Q: What surface does the binder cover on this Hpt domain-containing protein from Ferrimonas? The binder is a 92-residue minibinder.

Target: MGQQGVIMAGVMDKDKIAQLAQDAGEDMLPMLLEVFLEELVHSQQELAQAGSAELAPVAHKIKGSAATFGASALYNASGTLESVAKGIEVGDPGILKHECLEIIQRTLQIYKSEFNIGQ

Starting binder: EEEREASEEELDKFIKLLAGLVDRVKKHKDDDDDDDDIDALLAFVKALFKVFLRMIREFREASDPDDRRELLEMIRRYFERIFAIVDRYLSQ

Computed backbone of the complex, before any changes:
């Protein structure tokens, strides 16, 4: 049972994207989103290849980018992965890494579709 | 040839000035250790700088003179906009 509005709100915070456009100008938003998505593709590769020592710094980088661009599900997943990788929270870093990779893929699909990027 | 050298010199100056601006935001963050908003500002400014560097790369790769002129004008306009955005935030 899917709820389209809830699914997009859980992955994409449109209010933060609107604020980004207001701050940078509507004409800069497409280029900023392209930078974000290219960073995510790069980060997806980095995270997939990351050993235990790399998990926290890679997750931290993903978390910062997700915060800026309103990628709420990715922000939460990468934040949890960072905390577990640092030993601040209890959890399985392998499971959380896999979940973060899946959320990156879903975020890429939603942002490309919503903003018609790469199509 | 001389027009290419002049535009490259101008772009190098812009890169240095924006890199310095990123450093100013970074130093502002180090001085204000309880401001999560400044962390978000740093990430935003870094994204703006990456967009700017991509515009420069496109300018350097373009061969059509009209395309190069349009790209250079866009680069100049966005340099001033990025500087104004960050200066406004740091002046609060």
């Amino acid at each position: 049972m899917g709820q389209q509005g809830v699914i997009m709100a859980g992955v994409m915070d449109k209010d933060k994207i609107a604020q980004l456009a207001q701050d940078a100008g509507e004409d800069m938003l497409p280029m900023l989103l392209e930078v974000f998505l290219e960073e995510l593709v790069h980060s997806q590769q980095e995270l997939a290849q990351a050993g235990s020592a790399e998990l926290a710094p890679v997750a931290h980088k993903i978390k910062g980018s997700a915060a800026t661009f309103g990628a709420s599900a990715l922000y939460n997943a990468s934040g949890t992965l960072e905390s577990v990788a640092k030993g601040i929270e209890v959890g399985d870093p392998g499971i959380l890494k896999h979940e973060c990779l899946e959320i990156i893929q879903r975020t890429l699909q939603i942002y490309k579709s919503e903003f018609n990027i790469g199509q | 040839e001389e027009e290419r050298e002049a535009s490259e010199e101008e772009l190098d100056k812009f890169i240095k000035l924006l890199a310095g601006l990123v450093d100013r935001v970074k130093k502002h963050k180090d001085d204000d250790d309880d401001d999560d908003d400044i962390d978000a500002l740093l990430a935003f400014v870094k994204a703006l700088f990456k967009v700017f560097l991509r515009m420069i790369r496109e300018f350097r790769e373009a061969s059509d003179p009209d395309d190069r002129r349009e790209l250079l004008e866009m680069i100049r306009r966005y340099f001033e906009r990025i500087f104004a955005i960050v200066d406004r935030y740091l002046s609060q």

A: It covers a mostly helical patch. The target's L20, A24, M28, M31, L32, V35 and F69 form a hydrophobic area, bordered by acidic D23, D27, E38 and E39. The binder meets it with its second and third helices. All structures and effects here are computed predictions, untested by experiment.

Q: What does A43I, written A43->I, do in the binder variant A43->I/K50->M/R54->D? A43 grazes the target's G64 and T68, K50 touches V35 and pairs with E39, and R54 pairs with E38.

A: The predicted effect is strongly negative, with no reliable placement of the binder. Two salt bridges are given up, and aspartate would probably repel the target's E38.

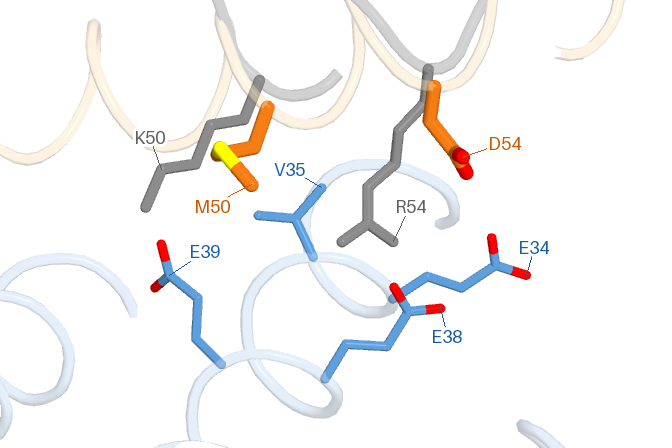
R54->D and K50->M overlaid on the earlier pose near the target's E38 and E39, with old side chains gray, new ones orange and target residues blue. Here and below, any dashes link polar atoms that lie close in one sampled model; the text goes by what most predictions agree on, which may be fewer bonds.

Q: And A40->S/I85->M/Y89->G? A40 brushes the target's T68, I85 rests on D23, and Y89 hydrogen-bonds to D23.

A: It ranks lower, and its pose is uncertain. Glycine cannot supply tyrosine's hydrogen bond and may loosen the helix end.

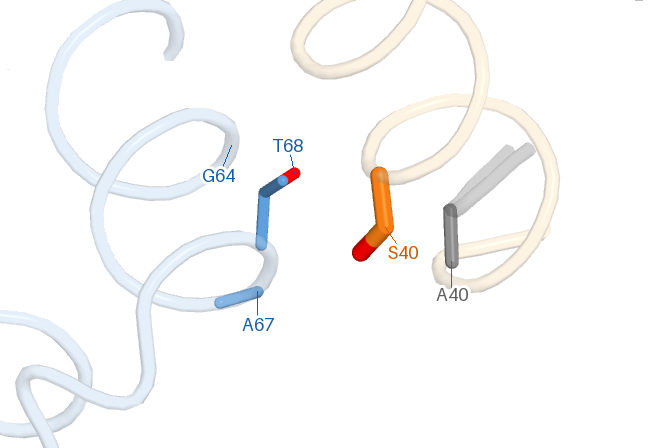
A40->S beside the target's G64, A67 and T68.

Q: What about A43->H/A47->F/V51->W/Y89->H? A43 lies near the target's T68, A47 meets F69, V51 sits among M28, M31, L32 and V35, and Y89 bonds to D23.

A: The modelled interface deteriorates sharply, leaving no trustworthy pose. Large rings replacing small side chains at 47 and 51 plausibly hold the helices apart.

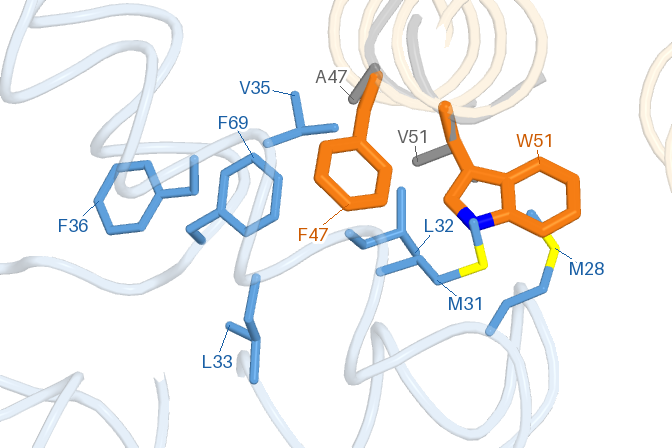
V51->W and A47->F overlaid on the earlier pose near the target's M31, L32, V35 and F69.

Q: How does F44->M/A47->G/R81->L fare? F44 covers the target's L20, D23, A24 and T68, A47 meets F69, and R81 pairs with D27 and bonds to A24's backbone.

A: It is much less likely to bind, by the model, which cannot place it firmly. Leucine offers no side-chain hydrogen bond, and glycine may weaken the second helix.

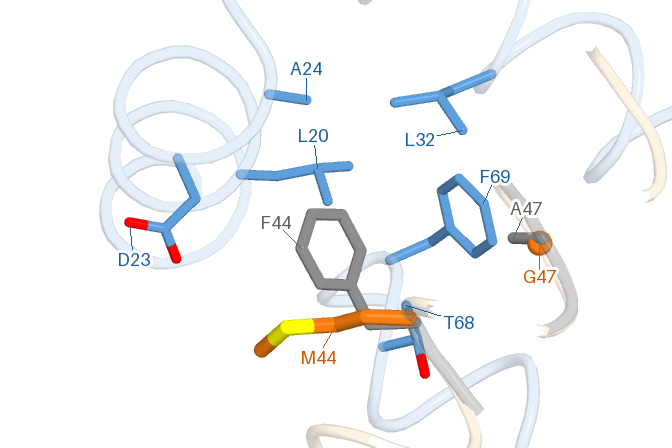
F44->M and A47->G overlaid on the earlier pose near the target's L20, T68 and F69.

Q: Take F44->L/A47->F/V51->P, where all the old residues lie against the target's hydrophobic area.

A: It underperforms badly in silico, without a settled pose. Proline probably disrupts the second helix, and phenylalanine may crowd position 47.

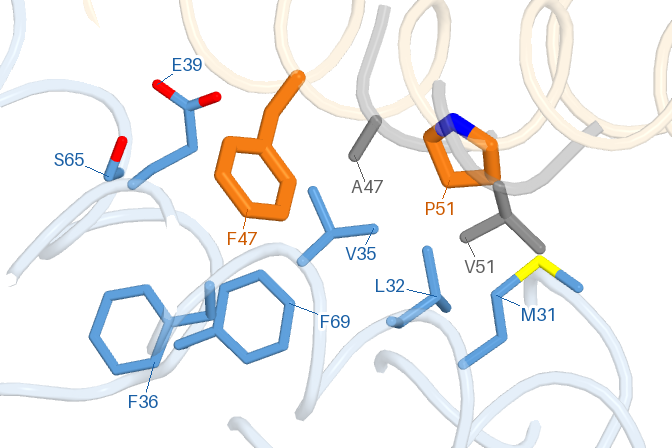
A47->F and V51->P near the target's L32, V35 and F69.

Q: What happens with A40->Q/A43->I/M74->S? A40 only brushes the target's T68, A43 grazes G64 and T68, and M74 has no lasting contact.

A: The modelled interface improves, and this becomes the running best. Q40 hydrogen-bonds to the target's K16 and lies against A67 and T68, I43 covers G64, S65 and T68, and S74 makes no lasting contact. The binder's F44 trades T68 for L32, while A47 eases off F69. Longer side chains seem to fill space the alanines left open, though no mutation is isolated. The earlier setback with A43->I probably came from its companions.

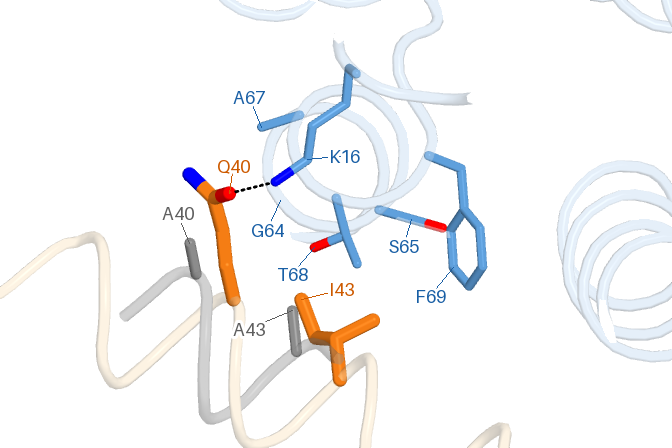
A43->I and A40->Q near the target's K16, G64, S65, A67 and T68.

Q: From there, what of Q40->V/F44->L/Y78->L? Q40 touches the target's K16, A67 and T68, F44 covers L20, D23, A24 and L32, and Y78 now touches just M28.

A: The predicted effect is about neutral, so the running best stands. V40 keeps only T68, L44 keeps L20 and L32, and L78 keeps M28. The binder's R77 gains a salt bridge with the target's D27, perhaps offsetting the losses.

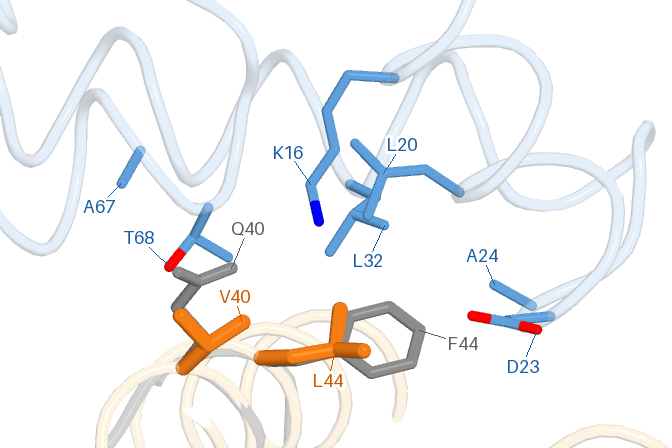
F44->L and Q40->V near the target's K16, L20, L32 and T68.

Q: And Q40->V/A47->S/R81->N? Q40 reaches the target's K16, A67 and T68, A47 skims L32, V35 and F69, and R81 holds A24 and D27.

A: This one ranks lower. V40 keeps only T68, S47 skims the same residues, and N81 has no stable partner. The binder's I43 loses S65, although its I38 picks up K63 and G64. Losing the hold on A24 and D27 with nothing replacing it may explain the drop.

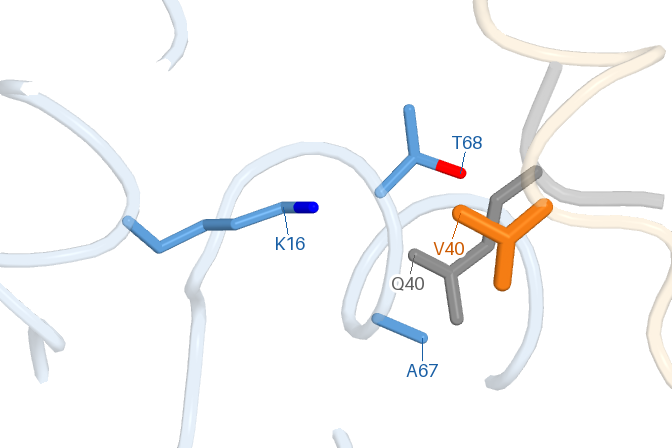
Q40->V beside the target's K16, A67 and T68.

Q: Consider Q40->D/Y78->R/R81->E/R88->H. Q40 bonds to the target's K16, Y78 touches M28, R81 pairs with D27, and R88 now pairs with D23.

A: The predicted effect is heavily negative, and the pose is unresolved. Glutamate at 81 would face the acidic D27, and mostly uncharged histidine is probably a poor partner for D23.

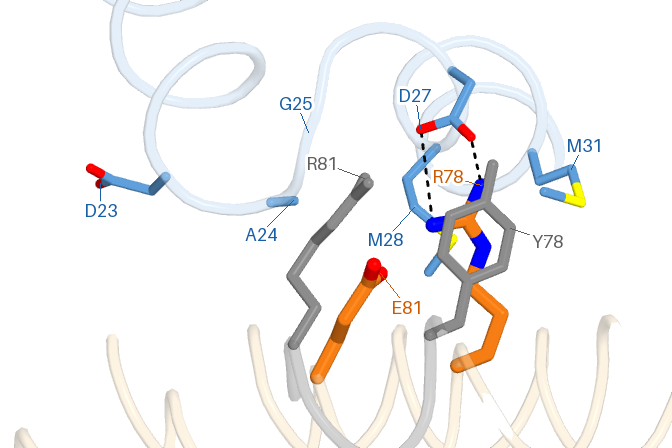
Y78->R and R81->E near the target's D23, A24, D27 and M28.

Q: What about Q40->E/I43->M/L48->P/R54->K? Q40 bonds to the target's K16, I43 covers G64, S65 and T68, L48 touches L32, and R54 pairs with E38.

A: It ranks far lower, with no dependable pose. Lysine preserves the charge at 54, so a helix-breaking proline at 48 is the likelier cause.

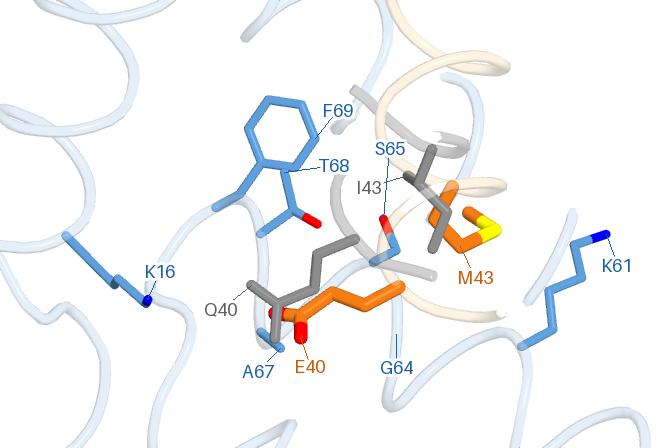
I43->M and Q40->E near the target's K16, G64, S65 and T68.

Q: How about F44->W/A47->L/R54->H/R81->M? F44 and A47 both neighbour the target's L32, while the arginines pair with E38 and D27.

A: By the model it is far less likely to bind, and its position is unclear. Extra bulk may crowd the hydrophobic area just as both arginine salt bridges are removed.

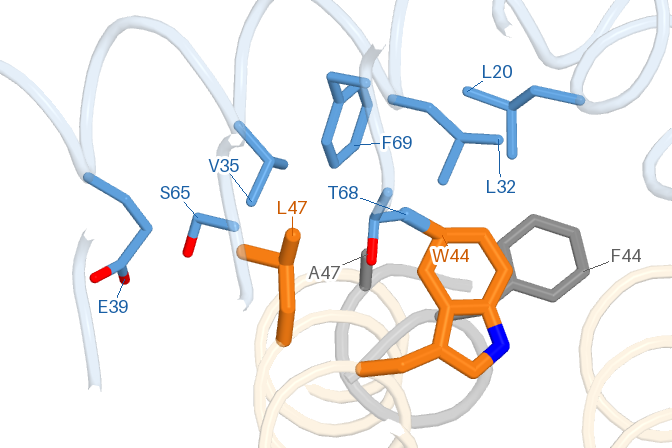
F44->W and A47->L near the target's L20, L32, V35 and F69.

Q: And I43->L/F44->L/R81->Y/R88->K? I43 covers the target's G64, S65 and T68, F44 reaches L20 and L32, and the arginines pair with D27 and D23.

A: The modelled interface deteriorates greatly and yields no reliable contacts. Since F44->L appeared in a neutral variant, tyrosine at 81 or the altered shape at 43 is more suspect, but the cause stays open.

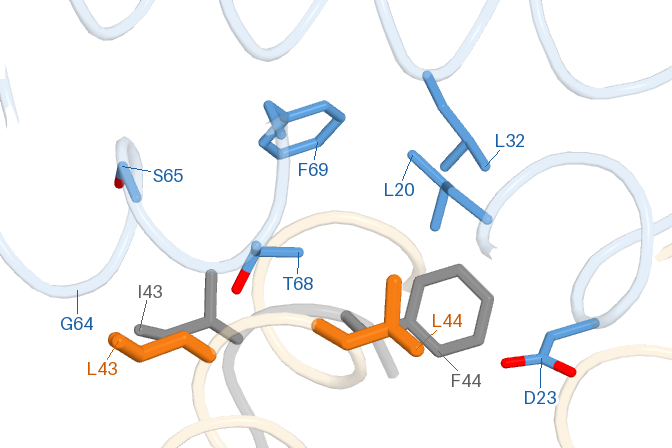
F44->L and I43->L near the target's L20, L32, S65 and T68.

Q: What follows from I43->M/L48->K/R88->E? I43 lies over the target's G64, S65 and T68, L48 touches L32, and R88 pairs with D23.

A: It underperforms by a wide margin in silico, with no clear docking position. Lysine would bring a charge into a hydrophobic contact, and glutamate would probably repel D23.

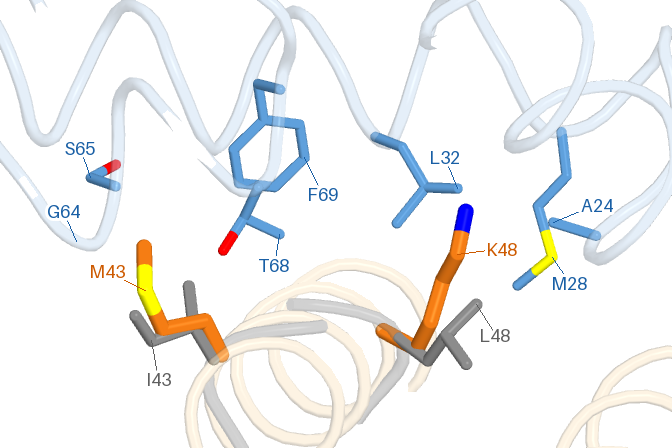
I43->M and L48->K overlaid on the earlier pose near the target's M28, L32, S65 and T68.

Q: Take Q40->Y/V51->A/I82->Y. Q40 touches the target's K16, A67 and T68, V51 now meets M31 and L32, and I82 has no regular partner.

A: The predicted effect is large and negative, and the pose is doubtful. Alanine may leave a gap over M31 and L32, while tyrosine at 82 could disturb the binder's own packing.

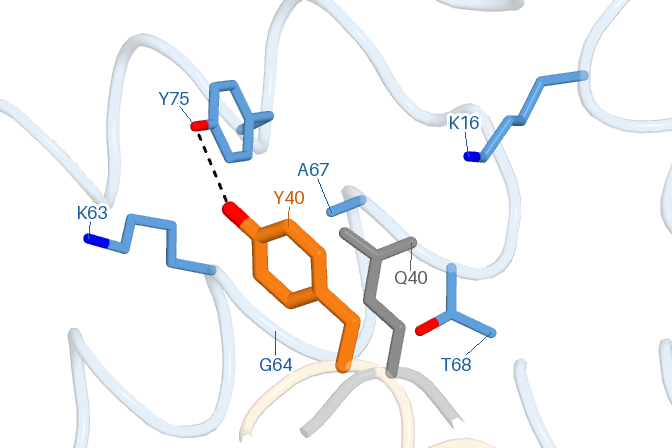
Q40->Y near the target's K16, A67 and T68.

Q: What does H28->A/Y78->L/R81->N/F83->E do? The binder's H28 and F83 have no lasting target contact, Y78 touches the target's M28, and R81 holds A24 and D27.

A: It strongly outperforms the running best in silico and replaces it. L78 keeps M28, and N81 rests on A24 and hydrogen-bonds to its backbone. The binder's R77 takes over the salt bridge with D27, while Q40 loses K16 and F44 loses A24.

R77 also reached D27 in the earlier Y78->L variant, so the smaller leucine may give it room. That could explain why N81 fares better here than it did alongside Y78. The binder's A28 and E83 make no lasting target contact but might act through its fold. The contacts alone don't explain so large a gain.

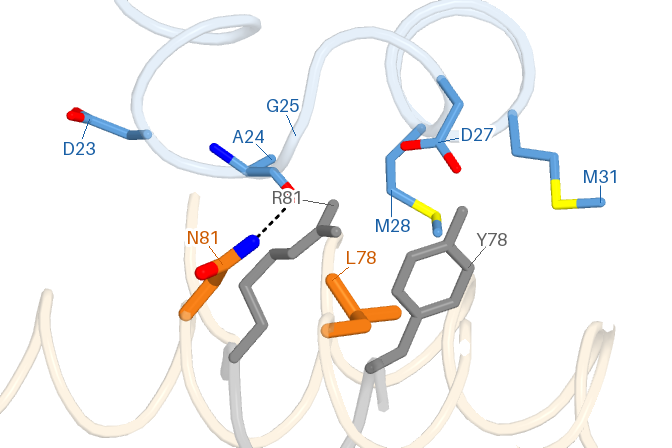
R81->N and Y78->L near the target's A24, D27 and M28.

Q: On that design, what about I43->N/F44->H/I85->R? I43 covers the target's G64, S65 and T68, F44 touches L20, D23 and L32, and I85 rests on D23.

A: It ranks much lower, and no pose is convincing. Polar side chains at 43 and 44 would probably be costly to bury against the target.

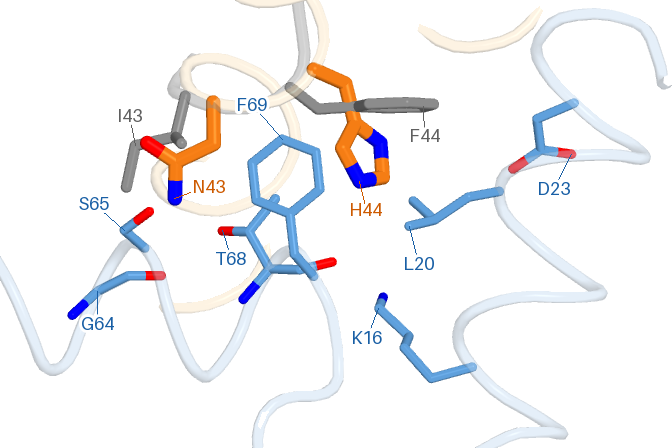
F44->H and I43->N overlaid on the earlier pose near the target's L20, S65 and T68.

Q: And Q40->L/F44->I/L48->M/N81->P? Q40 lies against the target's A67 and T68, F44 and L48 share L32, and N81 bonds to A24's backbone.

A: The modelled interface deteriorates severely, and the placement is uncertain. Proline gives up that hydrogen bond and may kink the third helix, obscuring whatever the milder swaps do.

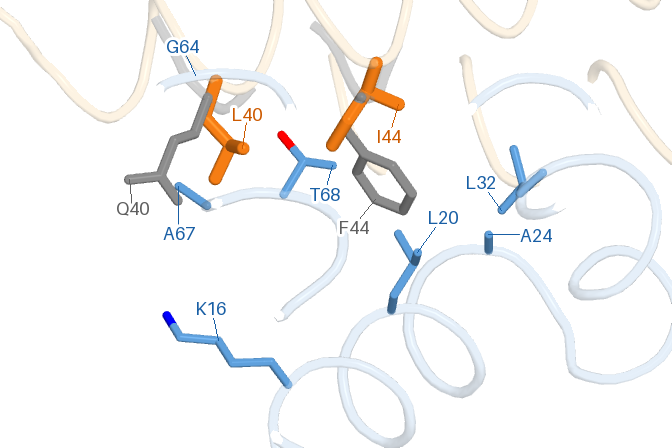
F44->I and Q40->L near the target's L20, L32, A67 and T68.

Q: How does Q40->D/A47->G/K50->A fare? Q40 meets the target's A67 and T68, A47 skims L32, V35 and F69, and K50 touches V35 and pairs with E39.

A: The model finds it much less likely to bind and gives no firm pose. Alanine cannot pair with E39, and glycine and aspartate both tend to weaken helices.

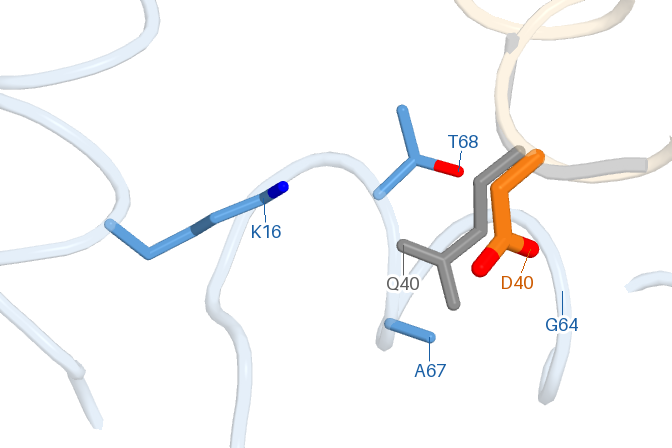
Q40->D overlaid on the earlier pose near the target's K16, A67 and T68.

Q: What about Q40->I/A47->N/E58->A/S74->D? Q40 meets the target's A67 and T68, A47 skims L32, V35 and F69, E58 brushes M31, and S74 now grazes D27 and M28.

A: It falls far lower in the ranking, without a credible pose. Asparagine would face a hydrophobic surface, and aspartate at 74 may repel the target's D27.

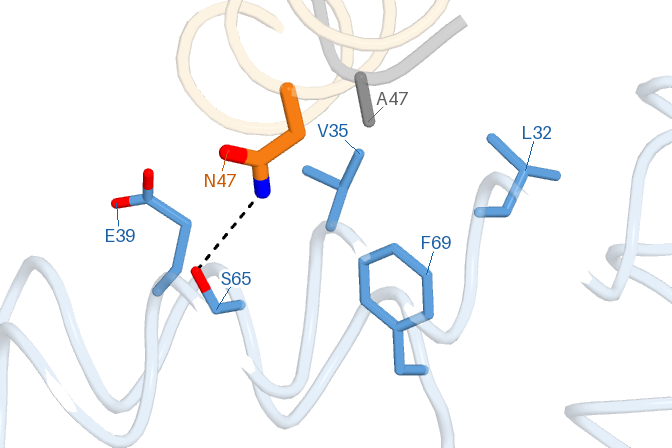
A47->N near the target's L32, V35 and F69.

Q: Which design is best overall?

A: The one carrying H28->A/A40->Q/A43->I/M74->S/Y78->L/R81->N/F83->E. It ranks far higher than the start, and its interface is predicted with confidence.

Final binder: EEEREASEEELDKFIKLLAGLVDRVKKAKDDDDDDDDIDQLLIFVKALFKVFLRMIREFREASDPDDRRELLESIRRLFENIEAIVDRYLSQ

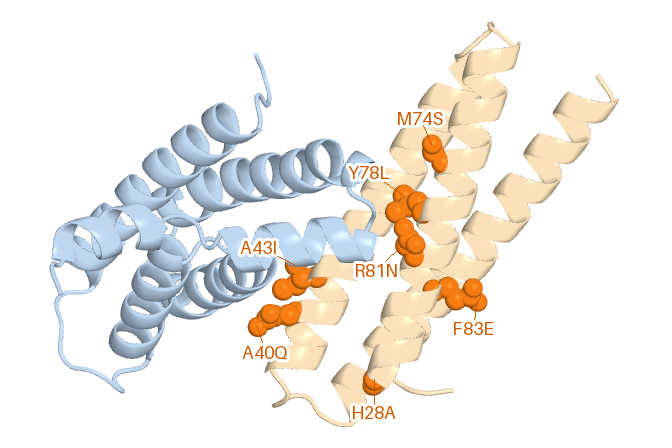
The final complex, with the target pale blue, the binder pale orange and side chains that differ from the start as orange spheres.

Q: What does this target want from a binder?

A: The predictions favor a hydrophobic centre with positive charges around it. The binder's F44, L48, V51, M55 and L78 cover the target's L20, M28, M31 and L32, with a small alanine at 47. Leucine at 44 appears tolerable in one combination. At one edge, the binder's Q40 and I43 have the length to reach the target's stretch from G64 to T68.

Around the rim, the binder's K50, R54, R77 and R88 pair with the target's E39, E38, D27 and D23, respectively. The binder's I85 also rests on D23, and N81 supplies a hydrogen bond to A24's backbone.

The predictions disfavor acidic residues facing that rim, proline or glycine in the contact helices, bulk at 47, a much larger or smaller residue at 51, and polar or charged groups in the hydrophobic centre. Because every variant combines mutations, each preference is an inference.